Researcher: The target is small ribosomal subunit protein eS6 from Natrialbaceae: MASFTVVVGDPDSGSSYQLEAEEQDANRFIGKSIGEEVDGGAVGLDGYTLEITGGSDNAGRPLNPGVAGANLQEVLMKERQTGYKPSRDGERRRITVRGSEVSDAVAQINAAVVEHGSTGIDELLGEGDAEDAEDDE

The starting design is a 69-residue minibinder: DDEMERRYREIFEWALSQVPPELREKARIYLELNLRELYPPAKKSGELEYLDILHEQAMNNVEIFLRRQ

Modelled complex:
């Protein structure tokens, strides 16, 4: 069974949460790619809808939105992105990247709330006693 | 190492610059956790080209953030 750390951001409030999806709930992410929606119930956010925005695999490779599928592929990395300076001067390199589709090889998923449920996130997550280990960090 | 951190910071500041000033504090909190959690894996690899992937993800996050305001 898969297990993911899911970092969920709420654009409306500006808050973010580190959650987990395990076993049957994690299966709700398998096969979905960056840009696709997942039921928030998969991370304890019943009534919410999430959009996958990114992630990384078990070896630390970020999921590449431009590469279909869940497998590793060698790509020639583009240079000259809008508004961002390229990493190296004119050089193109073959880099192994992880595809955009979630699989057992993924360790972390990043997602954003795109529809809210009727119950607040803090309430759904069992606010109070569950958070006193967080301290003031 | 130092170059990876500098370029990550450039991506983060670029993303914030796409946000109206009155929303930037809110956006900083929202984007920092999302992007920061992706940075340690990319730093571990040492591949600067992974930062280009993070830049693409950052732009998607900014778009979602702004749409919801």
């Amino acid at each position: 069974m898969a297990s993911f750390t899911v970092v969920v951001g709420d654009p409306d409030s500006g808050s973010s949460y580190q959650l987990e999806a395990e076993e049957q709930d994690a299966n709700r992410f398998i096969g979905k790619s960056i840009g696709e929606e997942v039921d928030g119930g998969a991370v304890g956010l019943d009534g919410y809808t999430l959009e996958i925005t990114g992630g990384s695999d078990n070896a630390g490779r970020p999921l590449n939105p431009g590469v279909a599928g869940a497998n590793l592929q060698e790509v020639l990395m583009k240079e000259r992105q809008t508004g961002y300076k390229p990493s190296r001067d004119g050089e193109r390199r073959r880099i192994t990247v992880r595809g955009s589709e979630v699989s057992d090889a993924v360790a972390q998923i990043n997602a954003a709330v795109v529809e809210h449920g009727s119950t607040g996130i803090d309430e759904l997550l069992g606010e109070g006693d569950a958070e006193d280990a967080e301290d003031d960090e | 190492d130092d170059e990876m951190e500098r370029r990550y910071r450039e991506i983060f500041e670029w993303a914030l610059s796409q946000v109206p000033p009155e929303l930037r504090e809110k956006a900083r909190i929202y984007l920092e956790l999302n992007l920061r959690e992706l940075y340690p894996p990319a730093k571990k690899s040492g591949e600067l080209e992974y930062l280009d992937i993070l830049h693409e993800q950052a732009m998607n996050n900014v778009e979602i953030f702004l749409r919801r305001q």

How does it sit?

Modeller: It has three helices. On the second, Y30 lies against target G9 to P11, and L33 against target V7 and S16. On the third, Y50 and I53 meet target P62, while E49 and R68 form salt bridges with target R93 and D12. All structures and outcomes here are model predictions, untested by experiment.

Researcher: The first step is N34Q/N61T/F65E. What happens?

Modeller: Binder N34 hydrogen-bonds to target N110, while N61 and F65 rest on target T53 and P11. With these replacements the design is far less likely to bind, by the model. No reliable placement emerges. Putting a charge against proline may hurt, but the three effects cannot be separated.

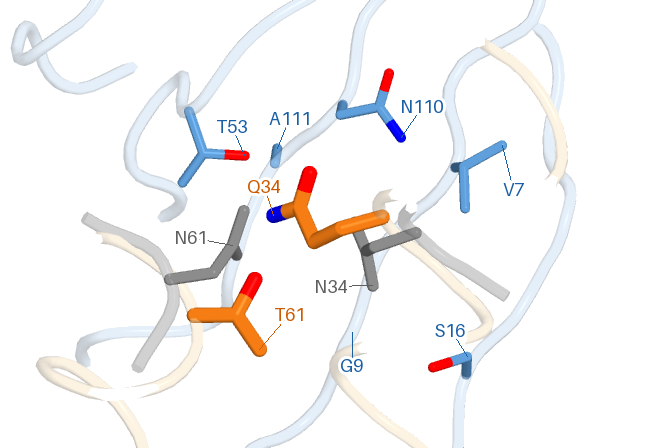
N34Q/N61T laid onto the starting pose near target T53 and N110, with old side chains gray, new ones orange and target residues blue. Throughout, dashed lines are the polar contacts of just the one model drawn; the text counts only contacts that most of the models share.

Researcher: And P41A/S45G/N60R on the starting design?

Modeller: P41 touches target G60; S45 and N60 have no steady partner. Predicted affinity is higher, making this the incumbent, the design later steps build on. R60 lies against target I34 and T53 and forms a salt bridge with E51, while A41 and G45 only graze the surface. The charge pair is a plausible contributor, though it is not isolated.

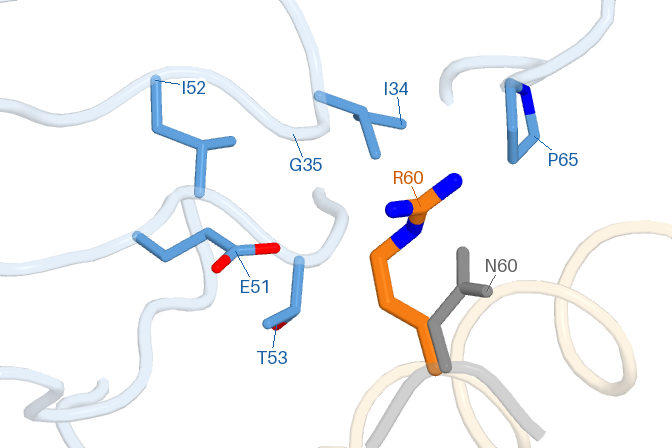
N60R beside target I34, E51 and T53.

Researcher: What does Q57S do?

Modeller: Q57 sits on target G54 and hydrogen-bonds to the backbone of G55 and L63. The modelled interface deteriorates sharply, so glutamine stays. Serine only brushes target T53 and, in this pose, seems too short to reach those backbone groups.

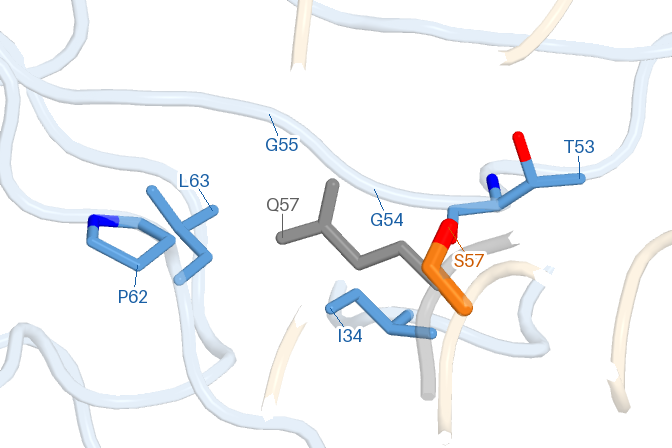
Q57S near target T53, G54, G55 and L63.

Researcher: What about E10L, in the first helix?

Modeller: E10 has no lasting target contact. Predicted affinity is about the same, and the incumbent stands. Leucine reaches target Y84, while binder R67 loses a salt bridge to target E51, so the changes may offset each other.

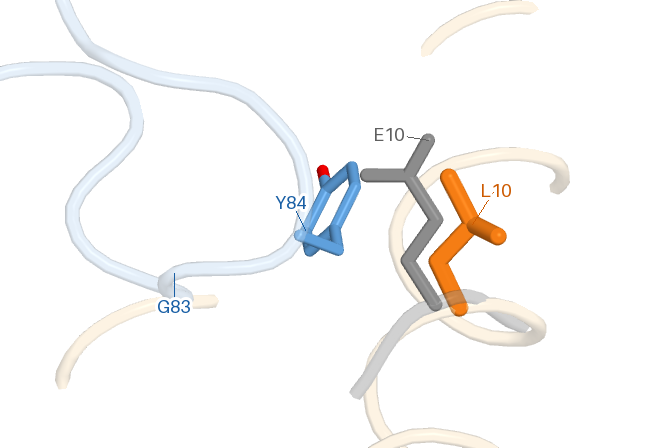
E10L beside target G83 and Y84.

Researcher: How does I29K/A41Q/A42V fare?

Modeller: All three old residues merely skim the target: I29 at G14 and S16, A41 at S56 and G60, and A42 at G60. The variant is predicted to bind more tightly and becomes the incumbent. K29 now meets target G14 and S15, Q41 meets S56, and V42 meets P62. Together, the longer side chains probably close gaps along the second helix.

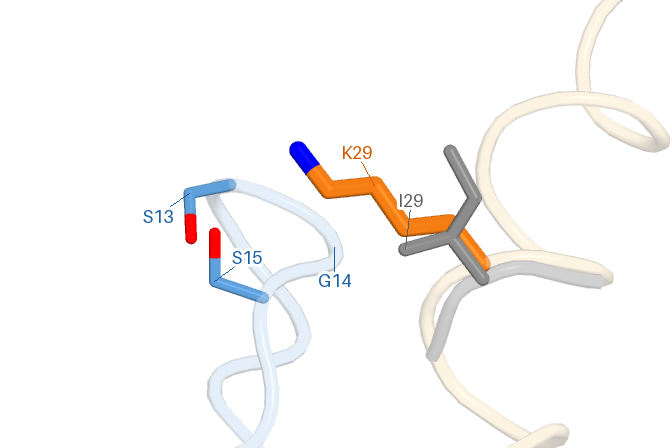
I29K alongside target S13, G14 and S15.

Researcher: Then Q41A/V42L/Q57S?

Modeller: Q41 and V42 touch target S56 and P62. Q57 keeps its backbone bonds and lies against target G54 and P65. This variant is predicted to bind more weakly and is set aside. Leucine still reaches P62, but A41 and S57 hardly make contact, and binder E49 loses its salt bridge to target R93. Shortening two contacting side chains may be part of the cost.

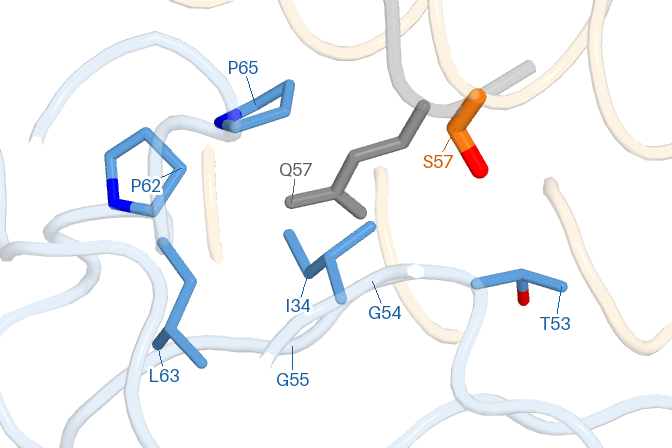
Q57S with target G54, G55, L63 and P65.

Researcher: And V42L alone?

Modeller: Valine rests on target P62. Predicted affinity is lower with leucine, so the incumbent holds. That contact survives, but binder L38, I53 and Q57 lose their packing against target G55, V97 and G54, respectively. The extra bulk may unsettle its neighbours in this background.

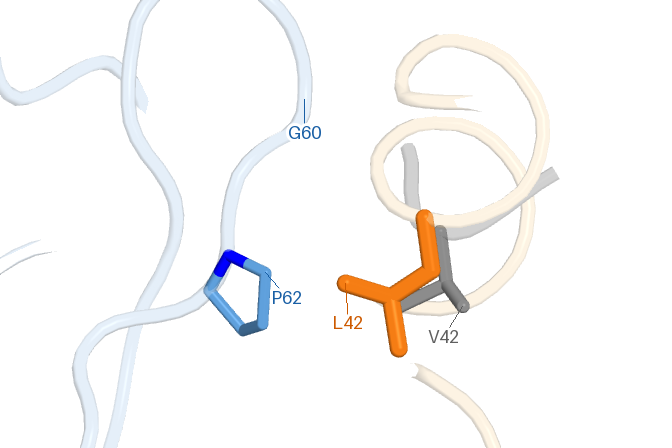
V42L beside target G60 and P62.

Researcher: What comes of K29R/V42L/Q57S?

Modeller: K29 lies along target G14 and S15, V42 touches P62, and Q57 bonds to G55 and L63. The modelled interface deteriorates, and nothing is carried forward. Arginine hydrogen-bonds to the backbone of target S13, but serine loses glutamine's bonds. V42L and Q57S have each been costly alone, so either could contribute.

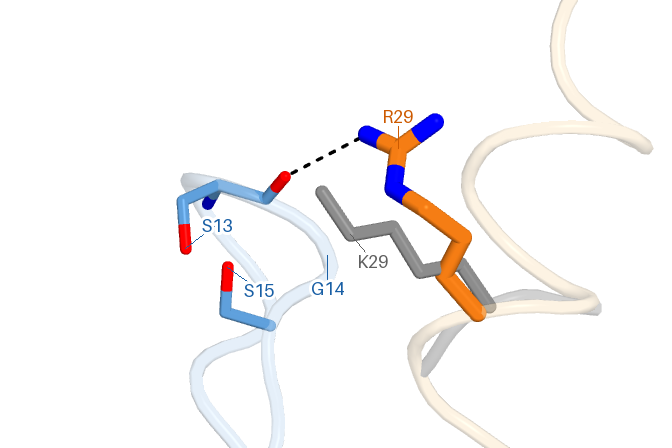
K29R near target S13, G14 and S15.

Researcher: And K29R by itself?

Modeller: It replaces the same lysine against target G14 and S15. By the model, the design is about as likely to bind, so lysine stays. The hydrogen bond to target S13 appears again, apparently an even trade for lysine's packing.

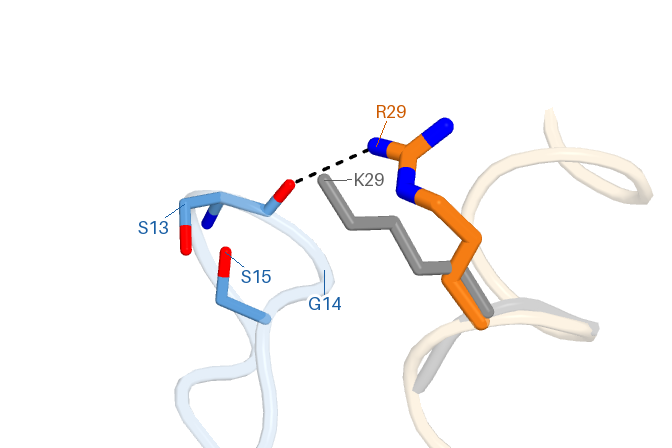
K29R alongside target S13 to S15.

Researcher: What about K29R/Q41A/Q57S?

Modeller: K29 touches target G14 and S15, Q41 touches S56, and Q57 bonds to G55 and L63. Predicted affinity is far lower, and the incumbent remains. R29 finds target S13, but both shortened side chains nearly lose contact, and binder V42 comes off target P62. Since K29R alone is neutral, suspicion falls on the other two.

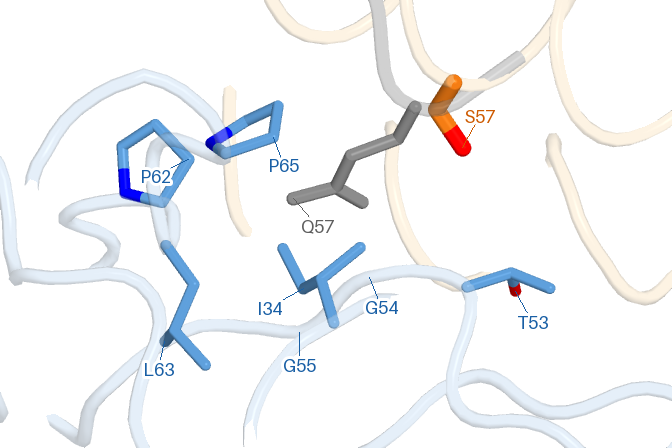
Q57S among target T53, G55, L63 and P65.

Researcher: How does K29R/P40K/V42L compare?

Modeller: K29 and V42 meet target G14, S15 and P62 as before, while P40 has no steady partner. The modelled interface improves, and this becomes the incumbent. R29 bonds to target S13 and, through its own backbone, S16. L42 stays on P62, and the backbones of binder N34 and E37 gain bonds to target N110 and Q108. K40 makes no steady contact, so its own interactions cannot explain the result. Removing a proline may let the helix settle differently and accommodate leucine, but P40K is not isolated.

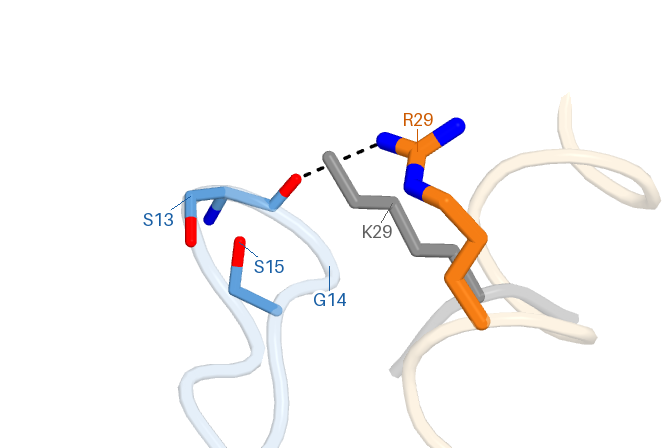
K29R next to target S13, G14 and S15.

Researcher: From there, R7Y/Y30I/Q57H?

Modeller: R7 grazes target Y84, K85 and S87. Y30 covers target G9 to P11 and G14, with backbone bonds to G14 and S16. In this incumbent, Q57 has shifted to bond with target T53. Predicted affinity is essentially unchanged, and the variant is not kept. Y7 settles on target Y84 and H57 bonds to the T53 backbone, while I30 covers less surface. Gains and losses may cancel.

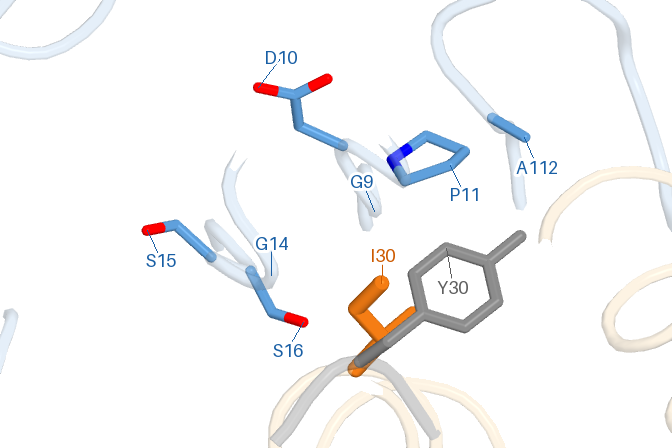
Y30I against target G9, P11, G14 and S16.

Researcher: What does Q57S do on this incumbent?

Modeller: Here Q57 touches and hydrogen-bonds to target T53. The serine variant is predicted to bind more tightly and takes over. S57 bonds to the T53 backbone, binder N34 gains bonds to the backbone of target V7 and A111, and Y30 reaches target A112. The same replacement is costly when glutamine bonds to G55 and L63. With those bonds already gone, a smaller polar residue may allow closer seating.

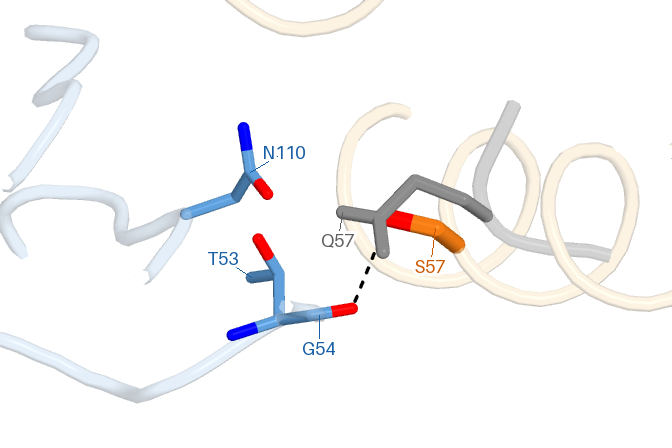
Q57S beside target T53, G54 and N110.

Researcher: And L33F/G45W/D52T?

Modeller: L33 lies on target V7, S16 and Y17, and G45 skims A59 and G60. D52 touches target Q81 and bonds to S87. By the model, this variant is less likely to bind, so it is dropped. F33 trades target Y17 for Q18, W45 covers A59 to R61, and T52 moves to M77. Binder L48 loses target S87 and R88, suggesting that the new contacts come at the expense of the existing fit.

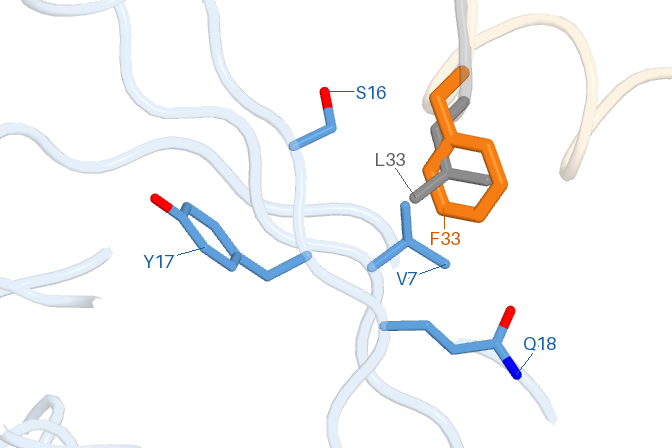
L33F with target V7, S16, Y17 and Q18.

Researcher: What follows from K26R/E47D/S57Y?

Modeller: K26 and S57 bond to the target backbone at D12 and T53, and E47 pairs with target R93. The variant is predicted to bind much more weakly and is not retained. R26 loses the D12 bond, D47 loses the salt bridge, and Y57 bonds to target N110 instead of T53. Aspartate may be too short and tyrosine too bulky, though their shares are unknown.

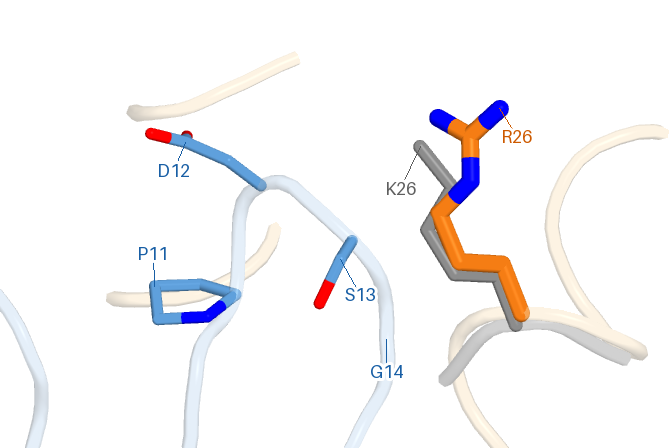
K26R near target D12, S13 and G14.

Researcher: How about Y30T/N34Y/E49W?

Modeller: Y30 spans target G9 to P11, G14 and A112. N34 bonds to target V7, N110 and A111, and E49 forms salt bridges with target R88 and R93. The modelled interface deteriorates greatly, leaving the incumbent in place. T30 covers less, Y34 loses the hydrogen bonds, and W49 lies against target M77 and I95 without the charge pairs. Aromatic bulk seems a poor substitute for those polar interactions, but no single replacement can be blamed.

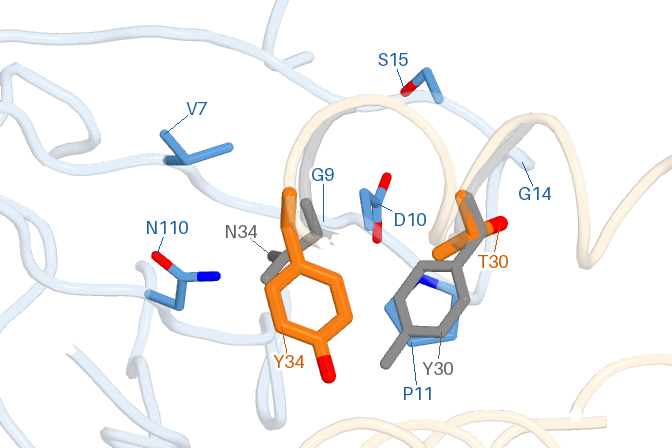
Y30T/N34Y among target V7, G9, P11 and N110.

Researcher: And E37L/L38M/H55Q?

Modeller: E37 touches target V7 and bonds through its backbone to Q108. L38 meets target G55, and H55 brushes T82 to Y84. Predicted affinity is about level, so the incumbent stays. L37 keeps glutamate's contacts and adds target Q18, M38 shifts to N110, and Q55 meets Y84. A backbone bond needs no particular side chain, which may explain some of this tolerance.

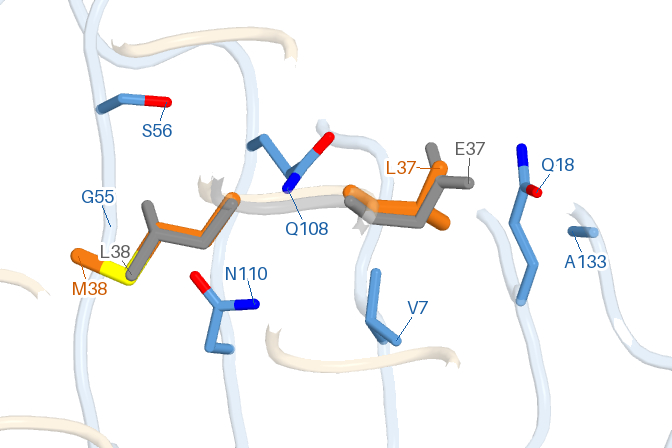
E37L/L38M near target V7, Q18, G55 and N110.

Researcher: Which design comes out best overall?

Modeller: The one carrying I29R/P40K/P41Q/A42L/S45G/Q57S/N60R, whose predicted affinity is far higher than the start's, with a confidently modelled interface: DDEMERRYREIFEWALSQVPPELREKARRYLELNLRELYKQLKKGGELEYLDILHESAMRNVEIFLRRQ

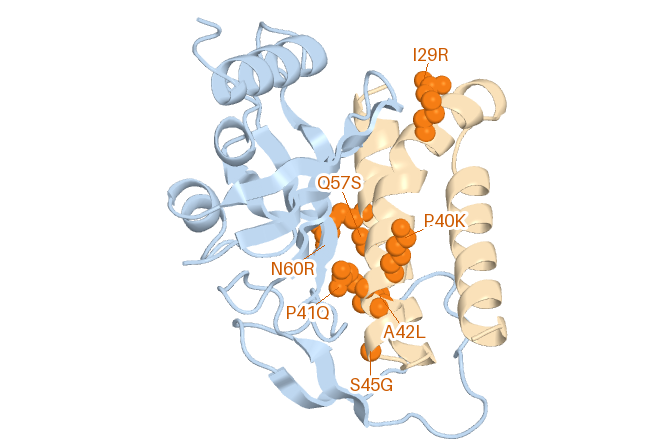
The final complex, with the target pale blue, the binder pale orange and side chains that differ from the start as orange spheres.

Researcher: What does this target want from a binder?

Modeller: Along the binder's second helix, the predictions favor broad packing from Y30 around target P11, hydrophobic L33 on target V7, and a compact amide at N34 bonding to target V7, N110 and A111. Long basic side chains at 26 and 29 reach the target backbone at D12 and S13. Binder L42, Y50 and I53 surround target P62 with nonpolar surface. Charges are complementary: binder E47 and E49 face target R93, E49 also meets R88, and binder R60 and R68 face target E51 and D12.

Some preferences depend on context. Leucine at 42 and serine at 57 are favored only in designs where lysine has replaced P40; before that, 57 appears to need glutamine's reach. The predictions disfavor combinations that remove the N34 hydrogen bonds, break the salt bridges to target R93, or put large aromatics in place of small residues at 34, 45 or 57, even when these make new contacts.